Interviewer: The target is a DUF2487 family protein from Bacillaceae, possibly a single domain of it: MKWTTSHIDTYLNAKEYVDTAIIPLIPIEWRSDLKGKVSMAEFTTLIVEELERQFKGRVFQILPFTYLSEESEEERVARLKKWDQHLYSGGFKHVVYITADGEWKKVEKELPDMLIWLPSLSLENMDESYAKEIIGQQMKQLLPLITNKWQEEPQEREI

The starting binder is a nanobody, numbered sequentially along its chain: QVQLVESGGGSAQPGGSLRLSCAVSGSNDGIIIVGWFRQAPGKQRELVARISSSGGDINYADSVKGRFTISRDNGWNTVYLQSNSLKPEDSAVYYCNVLRDDDDEDLFKIYWGQGTQVTVSS

The predicted pose of the binder on its target:
């Protein structure tokens, strides 16, 4: 399910099914490598959209968690933990963070739940069928990670 | 449109078994998830078990794990809940529920059955 008015009424009537939140982690930097940051955001968005499509009825695609490149790791992790706690309090048992920003791997052990990092691939100048094939190959690796997570006990949160 | 009819409810003794069935009629294409819910008097509805259309997402409430099994036939004509080792706490009205993608990738619909009573003697 997605953050739209067309999905929200169904979500409210199907909350018991929807126990997994997906949060895209997207950096913003205007001073340098703007094109690279835009490409990273597009790639991350396509991955999250396809993951929601593959797992319709259990997954909620949350709005992106955005951050300035100048924010410290400590500040980002603290803010993300507040988002995670809010979603957990709302009934989500699983929260999956998806990003193409490799800086998150440095703090992966501090995160409340699962981080999935993917190297960004530029989709610029790809035809649509080839881009769809590339996204499909990423899904073959990602889908087992999510289904295996669902077979394990949920990560507990400190109240 | 989808129509759901539950059956197989009734009375059981503690440690007994019941097999609940949900007959699914109408347009069965676009089914995403089928779930079994239950509601005891004065309590909120709870999800007991779910099965995805892919068959890869089967999940149970902690209170029924190892005792209940959800399954379906290949055509989604019937969804079953095999309820073993029944306890007085399992007494409730059991509802079948379907989440369906109706002709639009951005539109979902929910369908409920009328329910079937399960009563386990204390």
């Amino acid at each position: 399910m997605k953050w739209t008015t067309s999905h929200i009424d169904t979500y409210l009537n199907a909350k018991e099914y929807v126990d997994t939140a997906i949060i895209p982690l997207i950096p913003i930097e205007w001073r340098s490598d703007l094109k690279g940051k835009v490409s990273m955001a597009e790639f991350t968005t396509l991955i999250v959209e396809e993951l929601e499509r593959q797992f319709k009825g259990r997954v909620f695609q949350i709005l992106p968690f955005t951050y300035l490149s100048e924010e410290s790791e400590e500040e980002r992790v603290a803010r993300l933990k507040k988002w995670d706690q809010h979603l957990y309090s709302g009934g989500f048992k699983h929260v999956v963070y998806i990003t193409a920003d490799g800086e998150w791997k440095k703090v992966e052990k501090e995160l409340p739940d699962m981080l999935i990092w993917l190297p960004s691939l530029s989709l610029e100048n790809m035809d649509e069928s080839y881009a769809k094939e590339i996204i499909g190959q990423q899904m073959k690796q990602l889908l087992p990670l999510i289904t295996n997570k669902w077979q394990e006990e949920p990560q507990e949160r400190e109240i | 449109q989808v129509q759901l009819v539950e059956s197989g409810g009734g009375s059981a003794q503690p440690g007994g078994s019941l097999r609940l069935s949900c007959a699914v009629s109408g347009s069965n294409d676009g089914i995403i998830i089928v779930g079994w819910f239950r509601q005891a008097p004065g309590k909120q509805r709870e999800l007991v078990a779910r099965i995805s259309s892919s068959g890869g997402d089967i999940n149970y409430a902690d209170s029924v794990k190892g005792r209940f099994t959800i399954s379906r036939d290949n055509g989604w004509n019937t969804v079953y809940l095999q309820s073993n080792s029944l306890k007085p706490e399992d007494s409730a009205v059991y509802y079948c529920n379907v989440l369906r993608d109706d002709d639009d990738e951005d539109l979902f619909k929910i369908y409920w059955g009328q329910g079937t009573q399960v009563t386990v003697s204390s």

How does it sit?

Designer: The structures and binding outcomes here are all predictions, with no experimental measurement behind them. The binder's Ile33, Gly35, Phe37, Leu47, Arg50 and Asn97 gather around Tyr17, in a target loop. CDR3 lies along the target's Met1 and the stretch from Ser6 to Ala14. Binder Arg45, Arg50, Asp57 and Asp101 form salt bridges with target Glu16, Asp19, Arg58 and Lys56, respectively.

Interviewer: What does F108N do in CDR3?

Designer: Predicted binding is greatly reduced. Phe108 rests against the target's Met1, His7, Thr10 and Lys56, with a backbone hydrogen bond to Thr10. With asparagine, no reliable binding pose emerges, probably because a small polar amide cannot replace that broad nonpolar surface. The starting design remains the template, the best design so far, against which each mutant is compared.

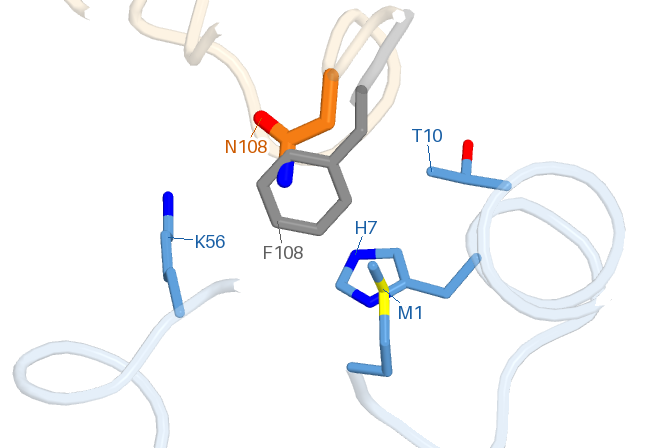
F108N with target Met1, His7, Thr10 and Lys56, showing the old side chain in gray, the new in orange and the target in blue. The close-ups each come from a single predicted structure, whose polar contacts are dashed; only those that persist from model to model count as bonds in the text.

Interviewer: And S52M, in CDR2?

Designer: It leaves predicted binding essentially unchanged. Ser52 has no stable contact, while methionine reaches the target's Phe55 and Arg58. The added packing brings no clear benefit, so serine stays.

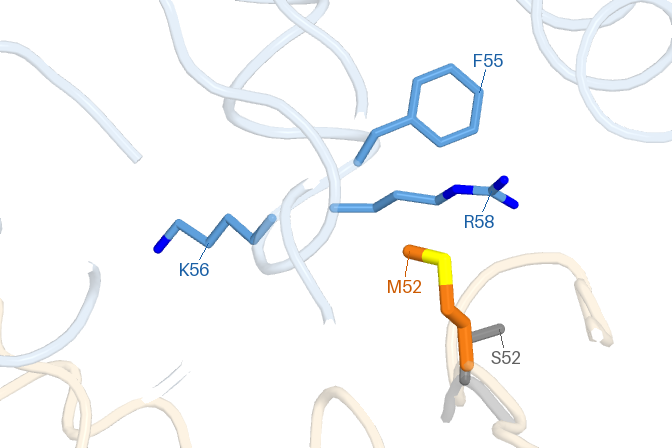
S52M with target Phe55, Lys56 and Arg58.

Interviewer: What about I32V, in CDR1?

Designer: That is computed to be about neutral. Both side chains lie against the target's Lys56, so isoleucine's extra carbon seems dispensable. The template keeps Ile32.

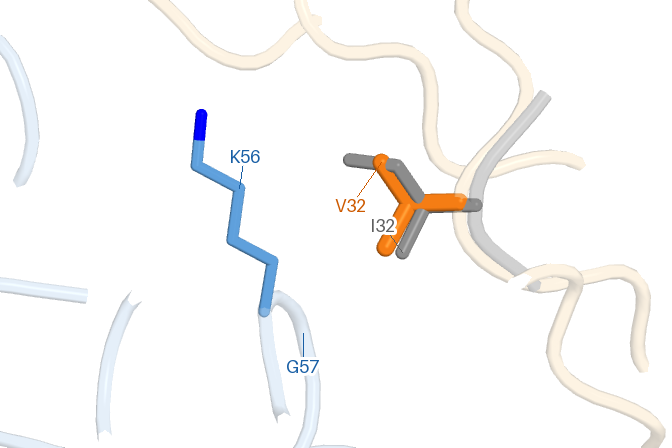
I32V with target Lys56 and Gly57.

Interviewer: How does G35W fare, at the end of CDR1?

Designer: It is computed to be strongly unfavorable and is dropped. Gly35 makes a backbone hydrogen bond to the target's Tyr17, whereas the tryptophan mutant has no dependable pose. The indole probably occupies space that the tyrosine needs.

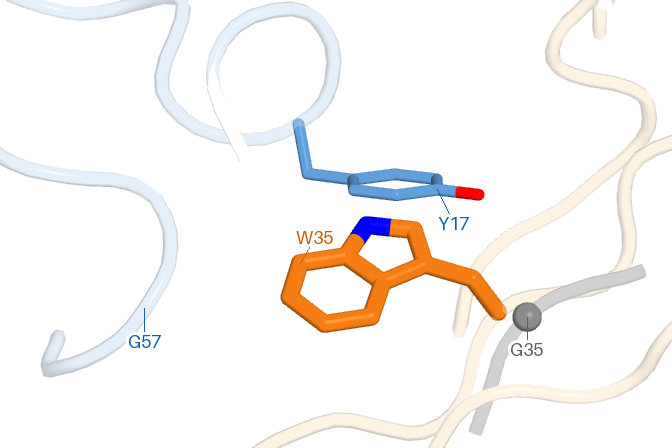
G35W with target Tyr17 and Gly57.

Interviewer: And G55Y, in CDR2?

Designer: Predicted binding is improved, and this mutant becomes the template. Gly55 has no lasting contact, but tyrosine reaches Phe55 and Leu143 on the target's helices. Its ring plausibly helps by covering these hydrophobic side chains.

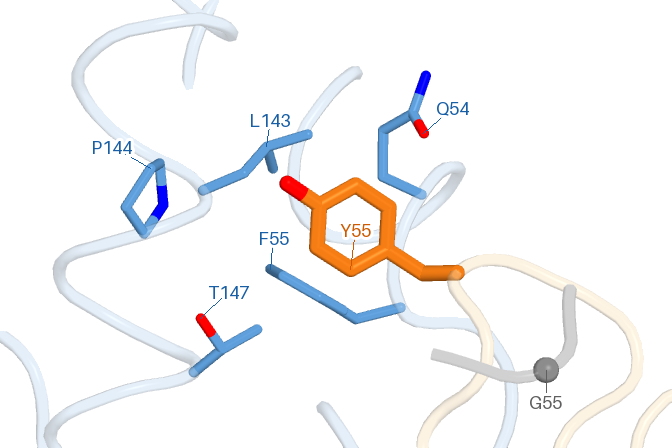
G55Y, with the old binder laid onto the new pose, beside target Phe55, Leu143 and Thr147.

Interviewer: What happens in CDR1 with I32L+I33F?

Designer: The pair is computed to be favorable, and both join the template. Leu32 keeps the contact with the target's Lys56. Phe33 touches target Tyr17 and Gly57, as isoleucine does, and adds Arg58. Binder Arg50 stops packing against Arg58 and gains a hydrogen bond to the backbone of target Glu16. An aromatic ring may suit a site between tyrosine and arginine, but neither replacement can be credited alone.

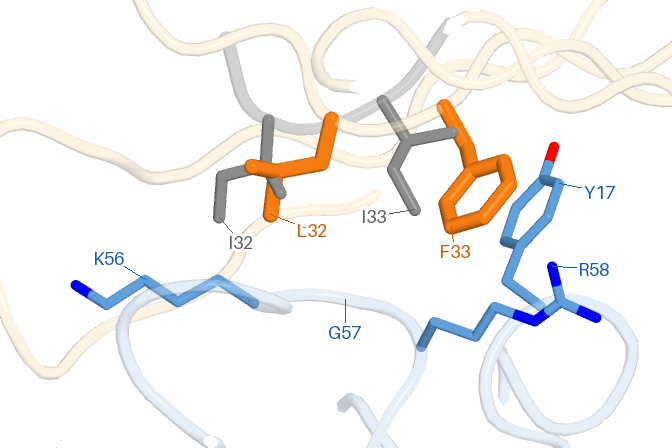
I32L+I33F with target Tyr17, Lys56, Gly57 and Arg58.

Interviewer: How about Y55F+F108V?

Designer: Predicted binding is reduced, so neither is kept. In the current template, the binder's Tyr55 lies against target Phe55 and Trp150; phenylalanine keeps the first and trades the second for Thr147. Val108 loses the target's His7 but retains the other contacts of Phe108. Thinner packing there could be the cost, though the two effects cannot be separated.

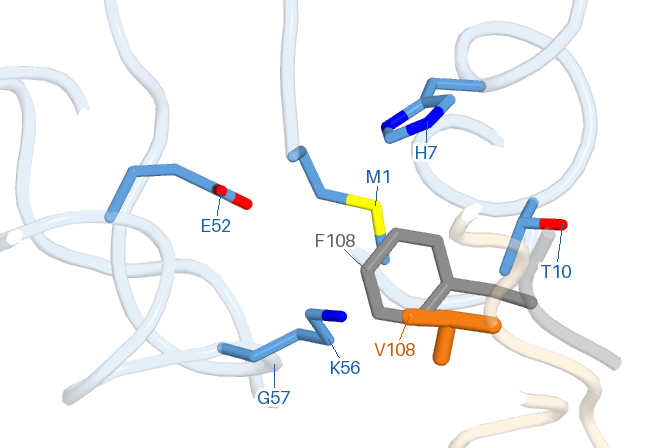
F108V with target Met1, His7, Thr10 and Lys56.

Interviewer: And Y55S+L107F?

Designer: Together they are computed to be unfavorable, and the template stands. Ser55 still touches the target's Trp150 but loses its Phe55. In CDR3, Phe107 settles against target Ser6, which leucine only grazes. Losing the ring at binder position 55 may outweigh that gain, although either replacement could be responsible.

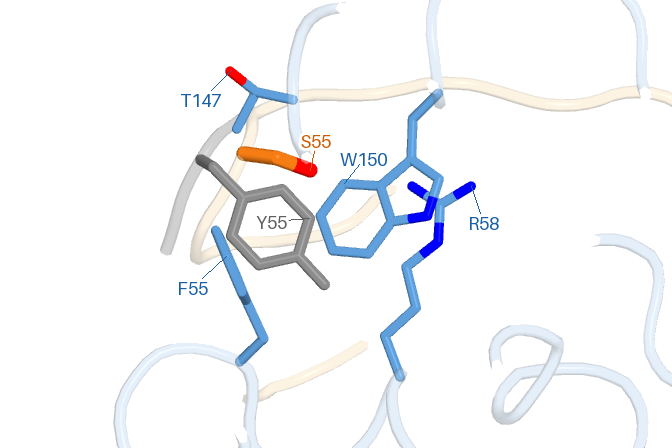
Y55S with target Phe55, Arg58, Thr147 and Trp150.

Interviewer: What does F33G do?

Designer: Predicted binding is sharply reduced, so Phe33 stays. Glycine hardly reaches the target's Tyr17 and gives up Gly57 and Arg58. Binder Arg50 also loses its hydrogen bond to the Tyr17 backbone. Removing the ring probably leaves a gap that loosens neighboring contacts.

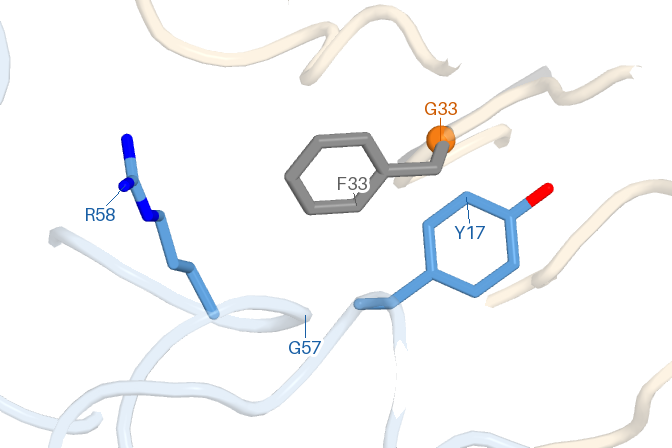
F33G with target Tyr17, Gly57 and Arg58.

Interviewer: What about L99M, in CDR3?

Designer: This replacement is computed to be unfavorable and is set aside. Leu99 touches the target's Met1, Tyr17 and Gly57, and methionine misses Met1. Binder Asn97 loses its backbone hydrogen bond to Tyr17, and new contacts farther along CDR3, including a salt bridge from Asp106 to target Lys56, do not compensate. Branched leucine may fit this space better than a flexible chain.

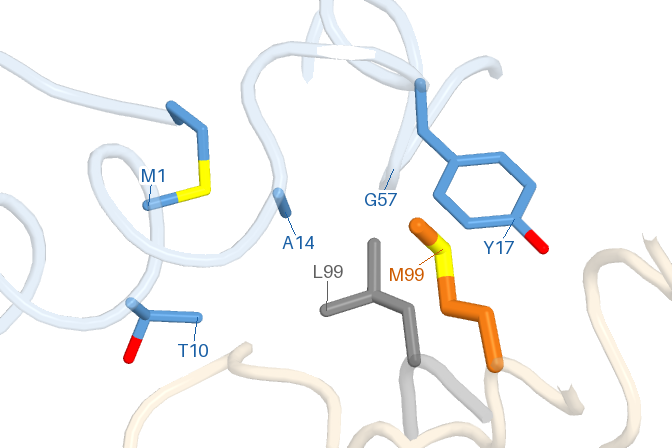
L99M with target Met1, Tyr17 and Gly57.

Interviewer: And F33H+E105R?

Designer: Predicted binding is reduced, and both are discarded. His33 keeps the target's Tyr17 and Gly57 and adds a hydrogen bond to the Gly57 backbone, but loses Arg58. Position 105, in CDR3, has no persistent contact as glutamate or arginine. I suspect the smaller, more polar ring, though the charge reversal may contribute.

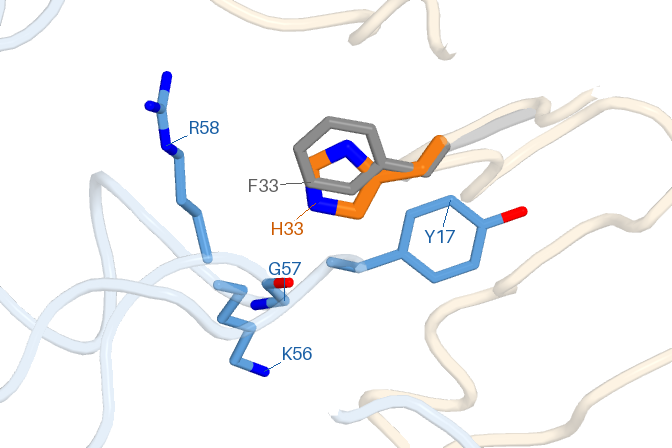
F33H with target Tyr17, Gly57 and Arg58.

Interviewer: How does D104Y fare, in CDR3?

Designer: Predicted binding is practically unchanged. Neither aspartate nor tyrosine engages the target consistently, so the ring apparently has nothing to cover. Asp104 stays.

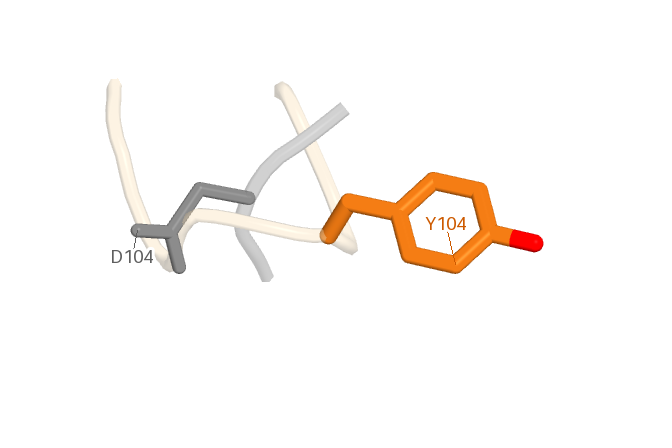
D104Y, with no target residue close enough to be drawn.

Interviewer: What about G35S?

Designer: It is computed to be highly unfavorable, and glycine is retained. The backbone hydrogen bond to the target's Tyr17 disappears, and Ser35 makes no stable contact. A salt bridge between binder Arg45 and target Glu16 does not rescue it. Taken with tryptophan, this suggests that even a small side chain obstructs the close approach of Tyr17.

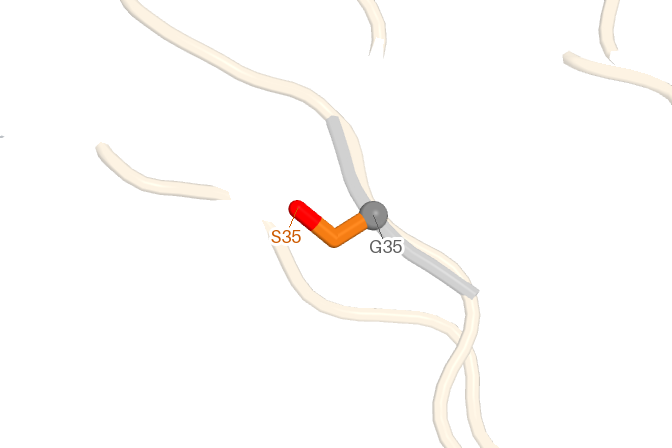
G35S, with the old binder laid onto the new pose and no target residue near enough to draw.

Interviewer: And R50T, in CDR2?

Designer: With threonine, predicted binding is reduced. Arg50 forms a salt bridge with the target's Asp19 and hydrogen bonds to the backbone of Glu16 and Tyr17. Thr50 keeps only the packing against Tyr17. Those polar contacts seem worth more than relief from the nearby positive charge of target Arg58, so arginine stays.

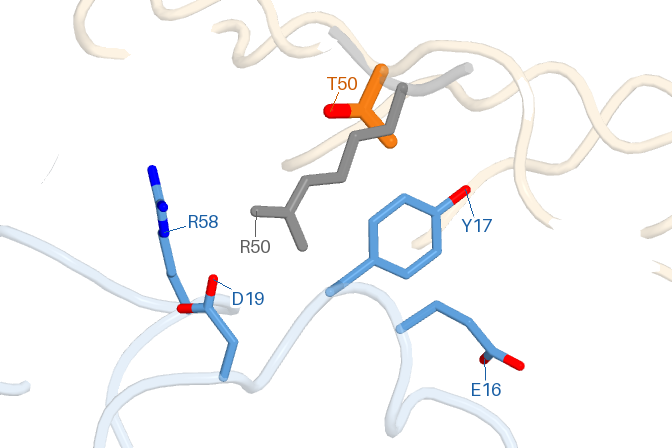
R50T with target Glu16, Tyr17, Asp19 and Arg58.

Interviewer: What does F33L do?

Designer: Predicted binding is markedly reduced, and the template keeps Phe33. Leucine holds on to the target's Tyr17 and Gly57 but loses Arg58, which suggests that the flat ring's reach matters. The contacts do not explain so large a drop, since the starting isoleucine also lacks Arg58.

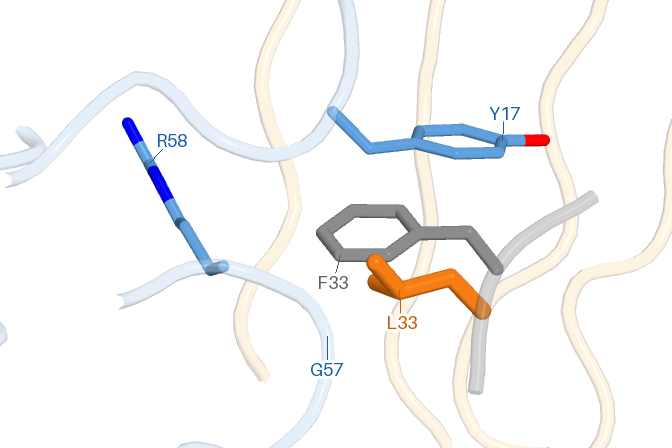
F33L with target Tyr17, Gly57 and Arg58.

Interviewer: What about S52M on the present template?

Designer: Here it is computed to be favorable, and it is kept. Where serine has no firm contact, Met52 lies against the target's Arg58 and Trp150, while binder Tyr55 shifts from Trp150 to Thr147. The same replacement is neutral in the starting design, so its value probably depends on the surroundings created by Leu32, Phe33 and Tyr55.

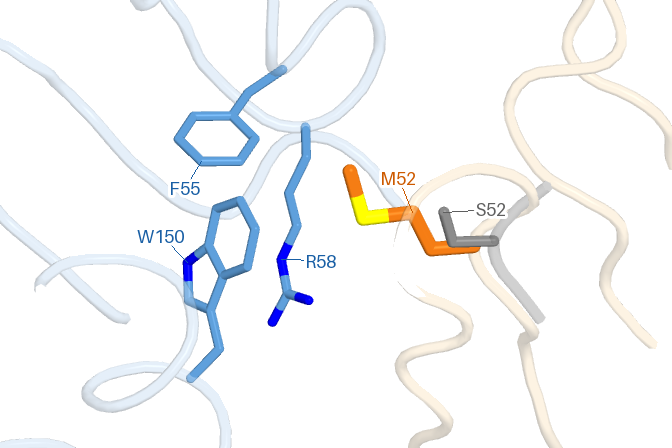
S52M with target Phe55, Arg58 and Trp150.

Interviewer: Which design comes out best overall?

Designer: The one carrying I32L+I33F+S52M+G55Y. Its predicted binding is greatly improved over the start, and its interface is modelled with confidence.

Its sequence is: QVQLVESGGGSAQPGGSLRLSCAVSGSNDGILFVGWFRQAPGKQRELVARIMSSYGDINYADSVKGRFTISRDNGWNTVYLQSNSLKPEDSAVYYCNVLRDDDDEDLFKIYWGQGTQVTVSS

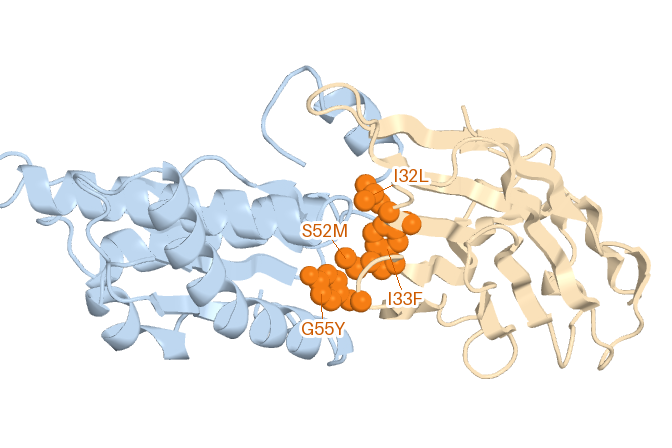
The final complex, with the target pale blue, the binder pale orange and the side chains that differ from the start as orange spheres.

Interviewer: What does this target want from a binder?

Designer: The predictions favor a close fit around its Tyr17. On the binder, that means glycine at 35 to leave room, phenylalanine at 33 to span target Tyr17, Gly57 and Arg58, and leucine at 99. Position 50 suits arginine, which reaches the target's Asp19 and the neighboring backbone.

On one flank, a large nonpolar ring at binder position 108 covers target Met1, His7, Thr10 and Lys56. On the other, binder Tyr55 and Met52 together cover target Phe55, Thr147, Arg58 and Trp150. Binder position 32 accepts several aliphatic side chains against the target's Lys56, and a ring at 104 adds nothing apparent.

The predictions argue against adding a side chain at binder position 35, removing the ring at 33, shortening Arg50, putting methionine at 99 or placing a small polar residue at 108.